Engineer: This site on a secreted protein mixes acidic and basic side chains with exposed hydrophobic ones, so an antibody has to cover the greasy patches without stranding a charge. How do variants of this Fv cope?

The target, possibly a single domain of the protein, is: MTCRLAKWRVRLHVERTRHVDCSAPDPSGALDDAYEYDIYRFVDGERCLIARSYIDTPREAHFLSMEIAGKSRLLKDADLLDPLWLFAQAQLRREGKLQLCWLSGRDNGYEPVPADSTSLE

The starting VH and VL are: VH: EVQLVQSGAEVKKPGSSVKVSCKASGYTLSDYGISWVRQAPGQGLEWMGVINLSFGIINYAQKFQGRVTITADESTSTAYMELSSLRSEDTAVYYCARGLDSSFIDLGYWGQGTLVTVSS VL: NFMLTQPHSVSESPGKTVTISCTRSSGKIERHGAQWYQQRPGSAPTTVIYEDSFRPSGVPDRFSGSIDSSSNSASLTISGLKTEDEADYYCQSVARYVIYLVFGGGTKLTVL

Structure prediction before any mutation:
């Protein structure tokens, strides 16, 4: 039965911050390489899963890293089984982020987030 | 303060079943996974399975599939492990354990253990 | 699935450093992580290292953990060895595709 979203966990939460990164002006004086994005911090005790969504691609989000006790590490295959990961996917999908990828550390590339374990039962 | 308190030692005959309880306090039982781990006398640790009610997760080690049933009762904050068709090699100390956070990858809090002796 | 192989026993003198290895038979250990547990006689295990190299609160900093990708192994290193460190030590890791935890066979540390 139970939909996972119906059993919200008080101690699992999300913090969202808006960021703007600007490049140096090019020789013409134009200031046009501003990158605006949200950073999501999905928090479970000492663990924090980090994702980013650029404003100009609002249906996308990328999982970037895990933060443990304030120290960043690359994402691991084991993270995909973690309840924090499942919570984060649910939160991002609720916001319309349906194109999810993760920085797997393999060849420094992104891989699609597997969808096969999600169930609405 | 997180605590896991298990039921007392049991002596069982081969072919019977045992059900060990693990009462959780200091947190909400359904928020975390509870794993069961056993240790035969003089032997190493052996993971049996896990339950997490909030995520609808129940997984068993293949070795115990079909003989083990792990359940939890949120209203009493108690997890249970039942092992059926007992054999003498099932004599072991049985532990319940919870992760440091909701993760399944580590076992940060352990119950005191429950000795189950299977003899004729 | 996979196995974690540890030496059966190690020994070393007080004040010295000991390293206990844990080799994963398949799948890259850095992709799955490693935990370390100490078990004193008659007691439940306690966690000394989680997430490869992190110490839970209360664990002395003379306990350290590391990963070696080339040998596909994790290591627990105990420096400034004390007689109270005499215990069994287990490494633990997880499977890739299912929630499934595996322990190494355990290592008995003797402090002589």
């Amino acid at each position: 039965m139970t939909c996972r979203l119906a059993k919200w966990r008080v101690r699992l939460h999300v913090e969202r911050t808006r960021h703007v990164d600007c490049s140096a002006p090019d020789p013409s004086g134009a200031l046009d390489d501003a990158y605006e994005y949200d950073i999501y911090r999905f928090v479970d005790g000492e663990r924090c899963l980090i994702a980013r969504s650029y404003i100009d691609t609002p249906r996308e989000a990328h999982f970037l890293s895990m933060e443990i006790a304030g120290k960043s590490r690359l994402l691991k295959d084991a993270d995909l089984l973690d309840p924090l990961w499942l919570f984060a996917q649910a939160q991002l999908r609720r916001e319309g982020k349906l194109q999810l990828c993760w920085l797997s550390g393999r060849d420094n590339g992104y891989e699609p987030v597997p969808a096969d374990s999600t169930s609405l039962e | 303060e997180v605590q896991l308190v298990q039921s007392g030692a049991e002596v069982k005959k081969p072919g019977s079943s045992v059900k060990v309880s693990c009462k959780a306090s200091g947190y909400t039982l359904s928020d975390y996974g509870i794993s069961w781990v056993r240790q035969a006398p003089g032997q190493g640790l052996e993971w049996m399975g896990v339950i997490n009610l909030s995520f609808g997760i129940i997984n068993y080690a293949q070795k115990f599939q079909g003989r083990v049933t792990i359940t939890a009762d949120e209203s009493t904050s108690t997890a249970y492990m039942e092992l059926s068709s007992l054999r003498s090699e099932d004599t072991a100390v049985y532990y319940c354990a919870r992760g440091l956070d909701s993760s399944f990858i580590d076992l940060g809090y352990w119950g005191q253990g429950t000795l189950v002796t299977v003899s004729s | 699935n996979f196995m974690l192989t540890q030496p059966h026993s190690v020994s070393e003198s007080p004040g010295k450093t000991v390293t206990i290895s844990c080799t994963r038979s398949s799948g890259k250990i850095e992709r799955h992580g490693a935990q370390w547990y100490q078990q004193r006689p008659g007691s439940a295990p306690t966690t000394v290292i989680y997430e490869d190299s992190f110490r839970p609160s209360g664990v002395p900093d003379r306990f350290s953990g590391s990963i070696d990708s080339s040998s596909n192994s994790a290591s627990l290193t105990i420096s400034g060895l004390k007689t109270e460190d005499e215990a069994d030590y287990y490494c633990q890791s997880v499977a890739r595709y299912v929630i499934y935890l595996v322990f190494g066979g355990g290592t008995k540390l003797t402090v002589l």

Analyst: Every structure and every shift in binding here comes from computation, with nothing measured. Numbering runs sequentially along each chain, and antibody residues carry VH or VL. Each mutant is built on the best design so far, the incumbent, and compared with it.

Engineer: What happens with VH G26N in CDR-H1 and VH D101Y in CDR-H3?

Analyst: Computed binding goes up, and both substitutions carry forward. VH D101 forms a salt bridge with target R47 but sits close to the like charge of target D44. The neutral tyrosine lies along target D44, G45, E46 and R47. Relieved repulsion and broader packing plausibly outweigh the salt bridges to target R47 lost here and at VH D106. VH position 26 has no lasting contact either way, though the pairing leaves the credit uncertain.

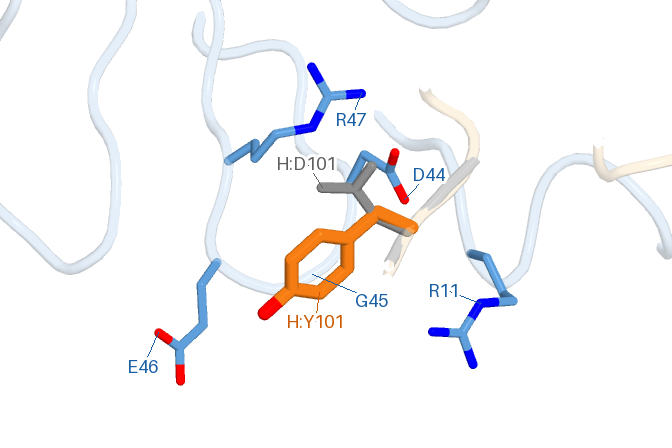
VH D101Y is shown with target R11 and D44 to R47, with the old side chain gray, the new one orange and the target blue. Here and below, any dashes link polar atoms that lie close in one sampled model; the text follows the consensus of the predictions, so the two can differ.

Engineer: And VH S102L with VH S103M, further along CDR-H3?

Analyst: This mutant is expected to be a weaker binder, so the incumbent stays. The serine side chains hydrogen-bond to target D44 and D82, respectively. Leucine keeps the backbone bond to D44 and meets target W8, L12 and P83, while methionine rests against D82. The added packing probably fails to repay the carboxylates for their lost partners.

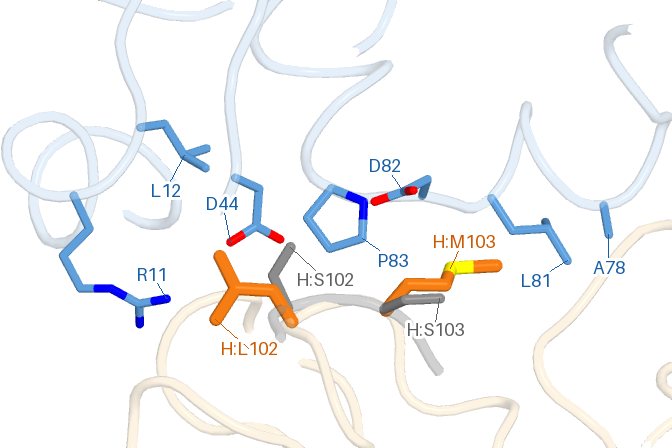
VH S102L and S103M appear with target residues including L12, D44, D82 and P83.

Engineer: What about VH I105H, in the same loop?

Analyst: It is expected to be a stronger binder and becomes the incumbent. The isoleucine has no consistent contact, whereas histidine fits against target A78 and D82 and hydrogen-bonds to the A78 backbone. A polar ring seems to give this position a way to join the interface.

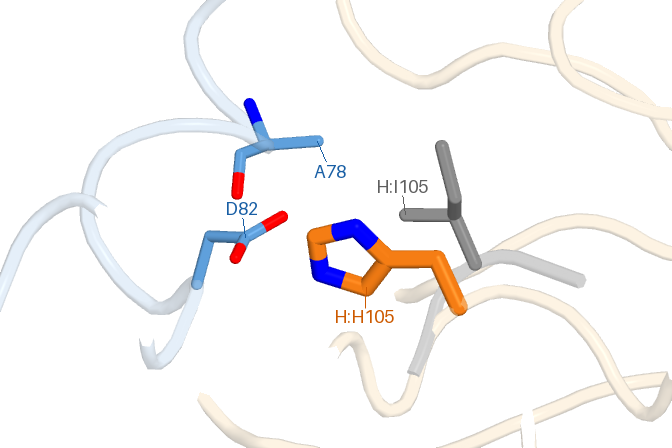
VH I105H is drawn beside target A78 and D82.

Engineer: How does VL H32L fare in CDR-L1?

Analyst: Computed binding goes up, and the leucine is kept. The histidine only grazes target D77 and A78, while leucine settles against A78. An aliphatic side chain is probably a better match for that alanine's methyl group. Elsewhere, VL Y97 gains contact with target L120, which may contribute.

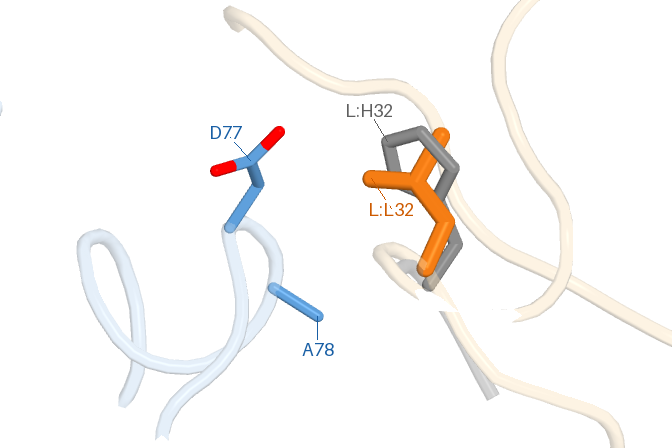
VL H32L is shown near target D77 and A78.

Engineer: What does VH S102H do in CDR-H3?

Analyst: Computed binding is about level, so serine stays. Histidine preserves the backbone and side-chain hydrogen bonds to target D44 and leans on L12 and D44. It gives up serine's hydrogen bond to target R47 and its contact with P83, apparently an even trade.

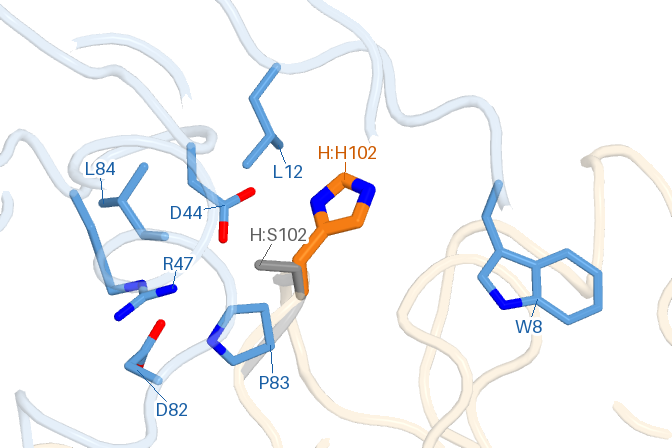
VH S102H appears among target residues including L12, D44, R47 and P83.

Engineer: And VH Y32F in CDR-H1?

Analyst: There is little change in computed binding, and the incumbent stands. Without its hydroxyl, the ring contacts target V10 in place of R11, and VL Y97 loses its contact with target L120. Either aromatic residue seems acceptable here.

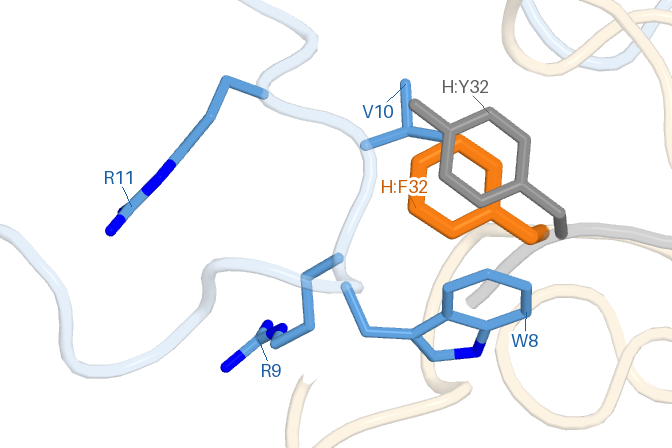
VH Y32F is drawn with target W8, R9, V10 and R11.

Engineer: What comes of combining VH S102Y in CDR-H3 with VL R31E in CDR-L1?

Analyst: Computed binding goes down sharply, and neither is kept. VL R31 forms a salt bridge with target D77 and a hydrogen bond to the S104 backbone. Glutamate loses both and puts a negative charge beside D77, although it pairs with target R106. Meanwhile, VH Y102 lies against target L12, D44 and P83 but lacks serine's side-chain hydrogen bonds. Either substitution could account for much of the drop.

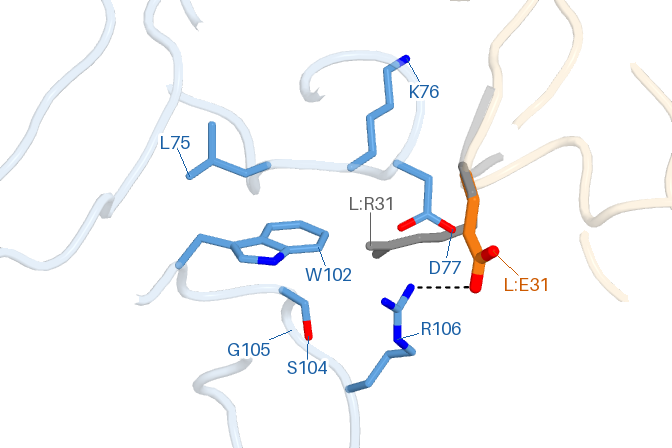
VL R31E is shown with target residues including K76, D77, S104 and R106.

Engineer: What about VL R31K alone?

Analyst: The lysine mutant is expected to be a weaker binder, so arginine remains. Lysine keeps the main-chain bonds to target D77 and A78 and still reaches the S104 backbone. It loses the D77 salt bridge and the packing against target K76 and R106. Positive charge alone appears insufficient, and arginine's reach and flat guanidinium group probably matter.

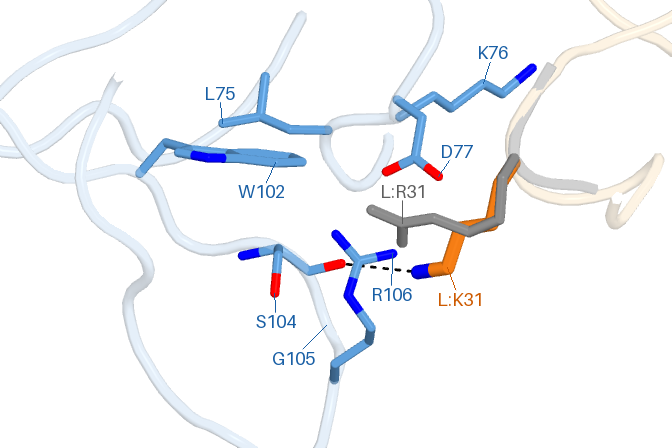
VL R31K appears with target residues including K76, D77, S104 and R106.

Engineer: How about VH S103Y in CDR-H3 with VL Y97R in CDR-L3?

Analyst: This is expected to be a much weaker binder, and the incumbent holds. VH Y103 exchanges serine's hydrogen bond to target D82 for one to D44 and touches P83. VL R97 loses the tyrosine's contacts with target L120 and E121 and merely brushes L81. The antibody also shifts on the target, with VH F55 leaving L86 and VH Y101 leaving D44 and G45. Crowding at VH position 103 could explain that, but the two effects cannot be separated.

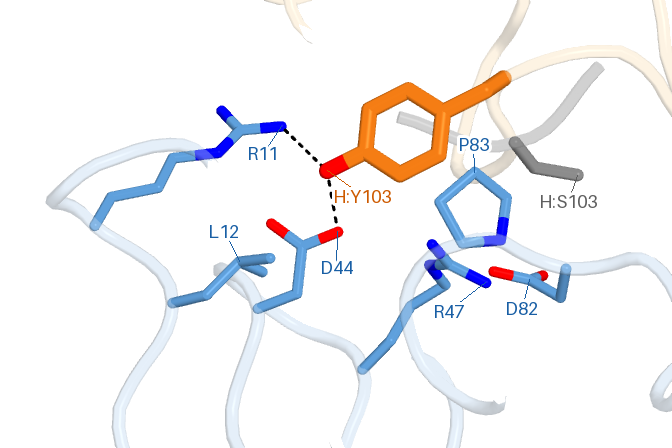
VH S103Y is drawn with target residues including D44, D82 and P83.

Engineer: And VL R96S in CDR-L3?

Analyst: Computed binding hardly moves, and the substitution is set aside. The arginine forms a salt bridge with target D77, while serine makes no stable contact. That arginine also lies near target R106, so removing a repulsion may offset losing an attraction.

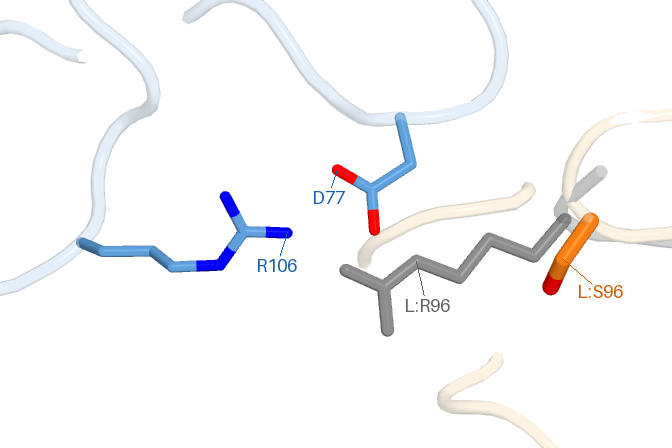
VL R96S is shown beside target D77 and R106.

Engineer: What happens with VH N52Y in CDR-H2 and VL Y97W in CDR-L3?

Analyst: The mutant is expected to bind about as well as the incumbent, which stays. VH Y52 reaches target P83, where asparagine has no regular contact, but VH S102 loses its own contact with that proline. VL W97 only skims target L81, S119 and E121, giving up the tyrosine's packing and its hydrogen bond to the E121 backbone. The gains and losses may cancel, or each may be minor.

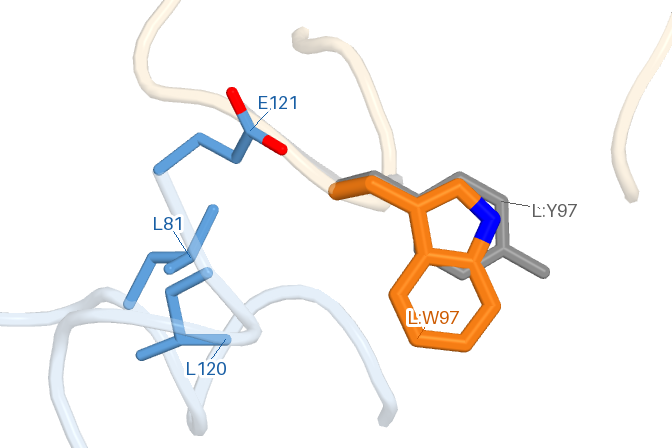
VL Y97W appears with target L81, L120 and E121.

Engineer: What does VH S54T do in CDR-H2?

Analyst: Computed binding is essentially unchanged, so serine is retained. Threonine drops serine's contact with target W8, while VH Y32 and VH S102 lose their packing against target R11 and P83. The contacts do not explain why those losses cost so little.

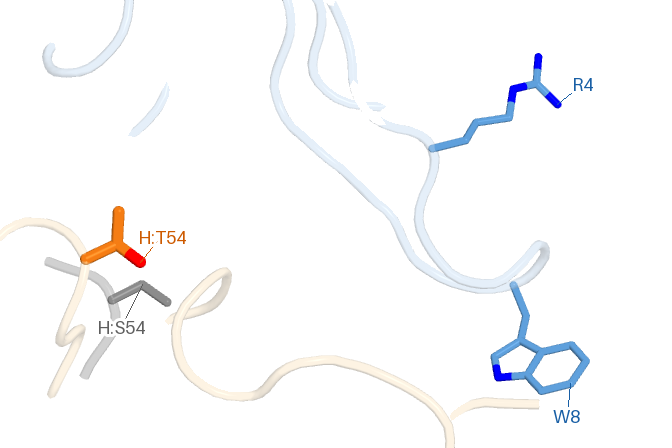
VH S54T is drawn near target R4 and W8.

Engineer: And VL R31T in CDR-L1?

Analyst: Computed binding goes down, leaving the incumbent in place. Threonine holds the main-chain bonds to target D77 and A78 but loses the D77 salt bridge, the S104 hydrogen bond and the packing against K76 and R106. Escaping the like charge of target R106 apparently does not make up for that.

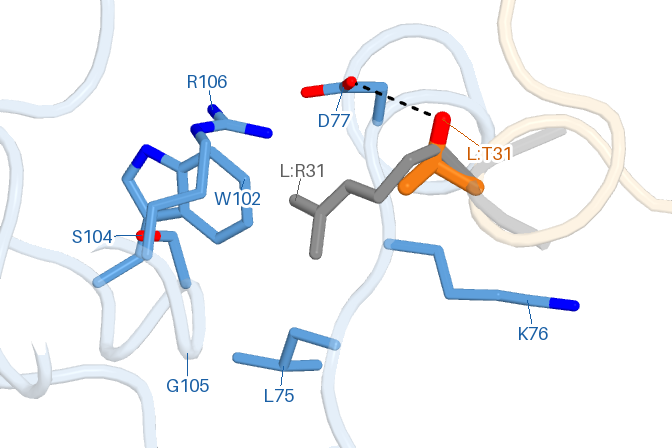
VL R31T is shown among target residues including K76, D77, S104 and R106.

Engineer: What about VH S102H together with VH F104L in CDR-H3?

Analyst: The pair is expected to give a stronger binder, and both carry forward. Histidine keeps the hydrogen bonds to target D44, loses the one to R47, and nestles against V10 and L12. Leucine covers target P83, as phenylalanine does. VL Y50, in the framework, gains a hydrogen bond to target E46, while VH Y101 leaves R47. Since VH S102H alone makes little difference, the gain probably needs the smaller leucine, either by itself or in cooperation with the histidine.

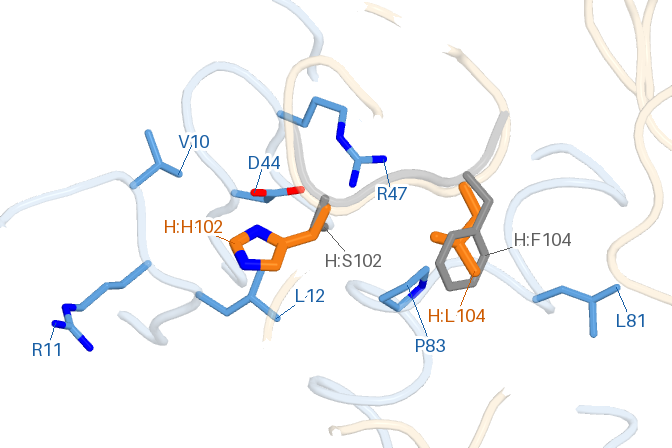
VH S102H and F104L appear with target residues including V10, L12, D44 and P83.

Engineer: Which design ranks highest overall?

Analyst: That mutant does, and it is expected to be a far stronger binder than the start. It carries VH G26N, D101Y, S102H, F104L and I105H, plus VL H32L.

Its sequences are: VH: EVQLVQSGAEVKKPGSSVKVSCKASNYTLSDYGISWVRQAPGQGLEWMGVINLSFGIINYAQKFQGRVTITADESTSTAYMELSSLRSEDTAVYYCARGLYHSLHDLGYWGQGTLVTVSS VL: NFMLTQPHSVSESPGKTVTISCTRSSGKIERLGAQWYQQRPGSAPTTVIYEDSFRPSGVPDRFSGSIDSSSNSASLTISGLKTEDEADYYCQSVARYVIYLVFGGGTKLTVL

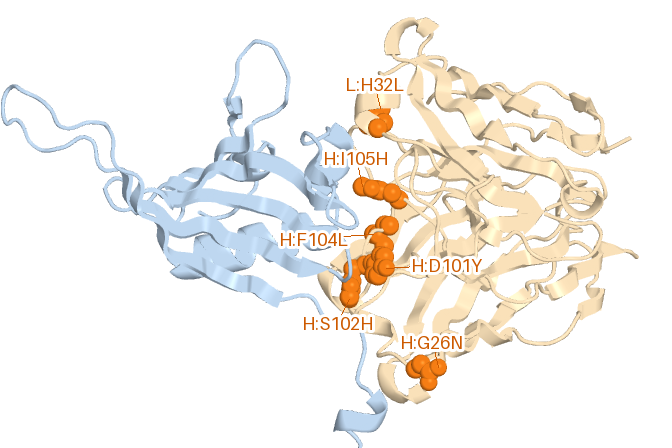
The whole final complex shows the target in pale blue and the binder in pale orange, with side chains that differ from the start as orange spheres.

Engineer: So what does this target want from a binder?

Analyst: In CDR-H3, the predictions favor packing that leaves the target's acids with polar partners. That means a neutral aromatic at VH 101, a hydrogen-bonding side chain at VH 102 for target D44, and serine at VH 103 for target D82. Leucine suits VH 104 over target P83, and histidine suits VH 105 beside target A78. In CDR-L1, they favor arginine at VL 31 for target D77 and leucine at VL 32 against A78.

Other contacts persist without being varied: VH F55, VL F54 and VL I99 cover hydrophobic patches, while VL E51 and D52 pair with the basic patch of target R73 and K76.

The predictions argue against replacing VL R31, even with lysine. On the less direct evidence of paired substitutions, they also disfavor an acid beside target D44, and bulky residues at VH 102 or 103 that sacrifice the hydrogen bonds to target D44 or D82.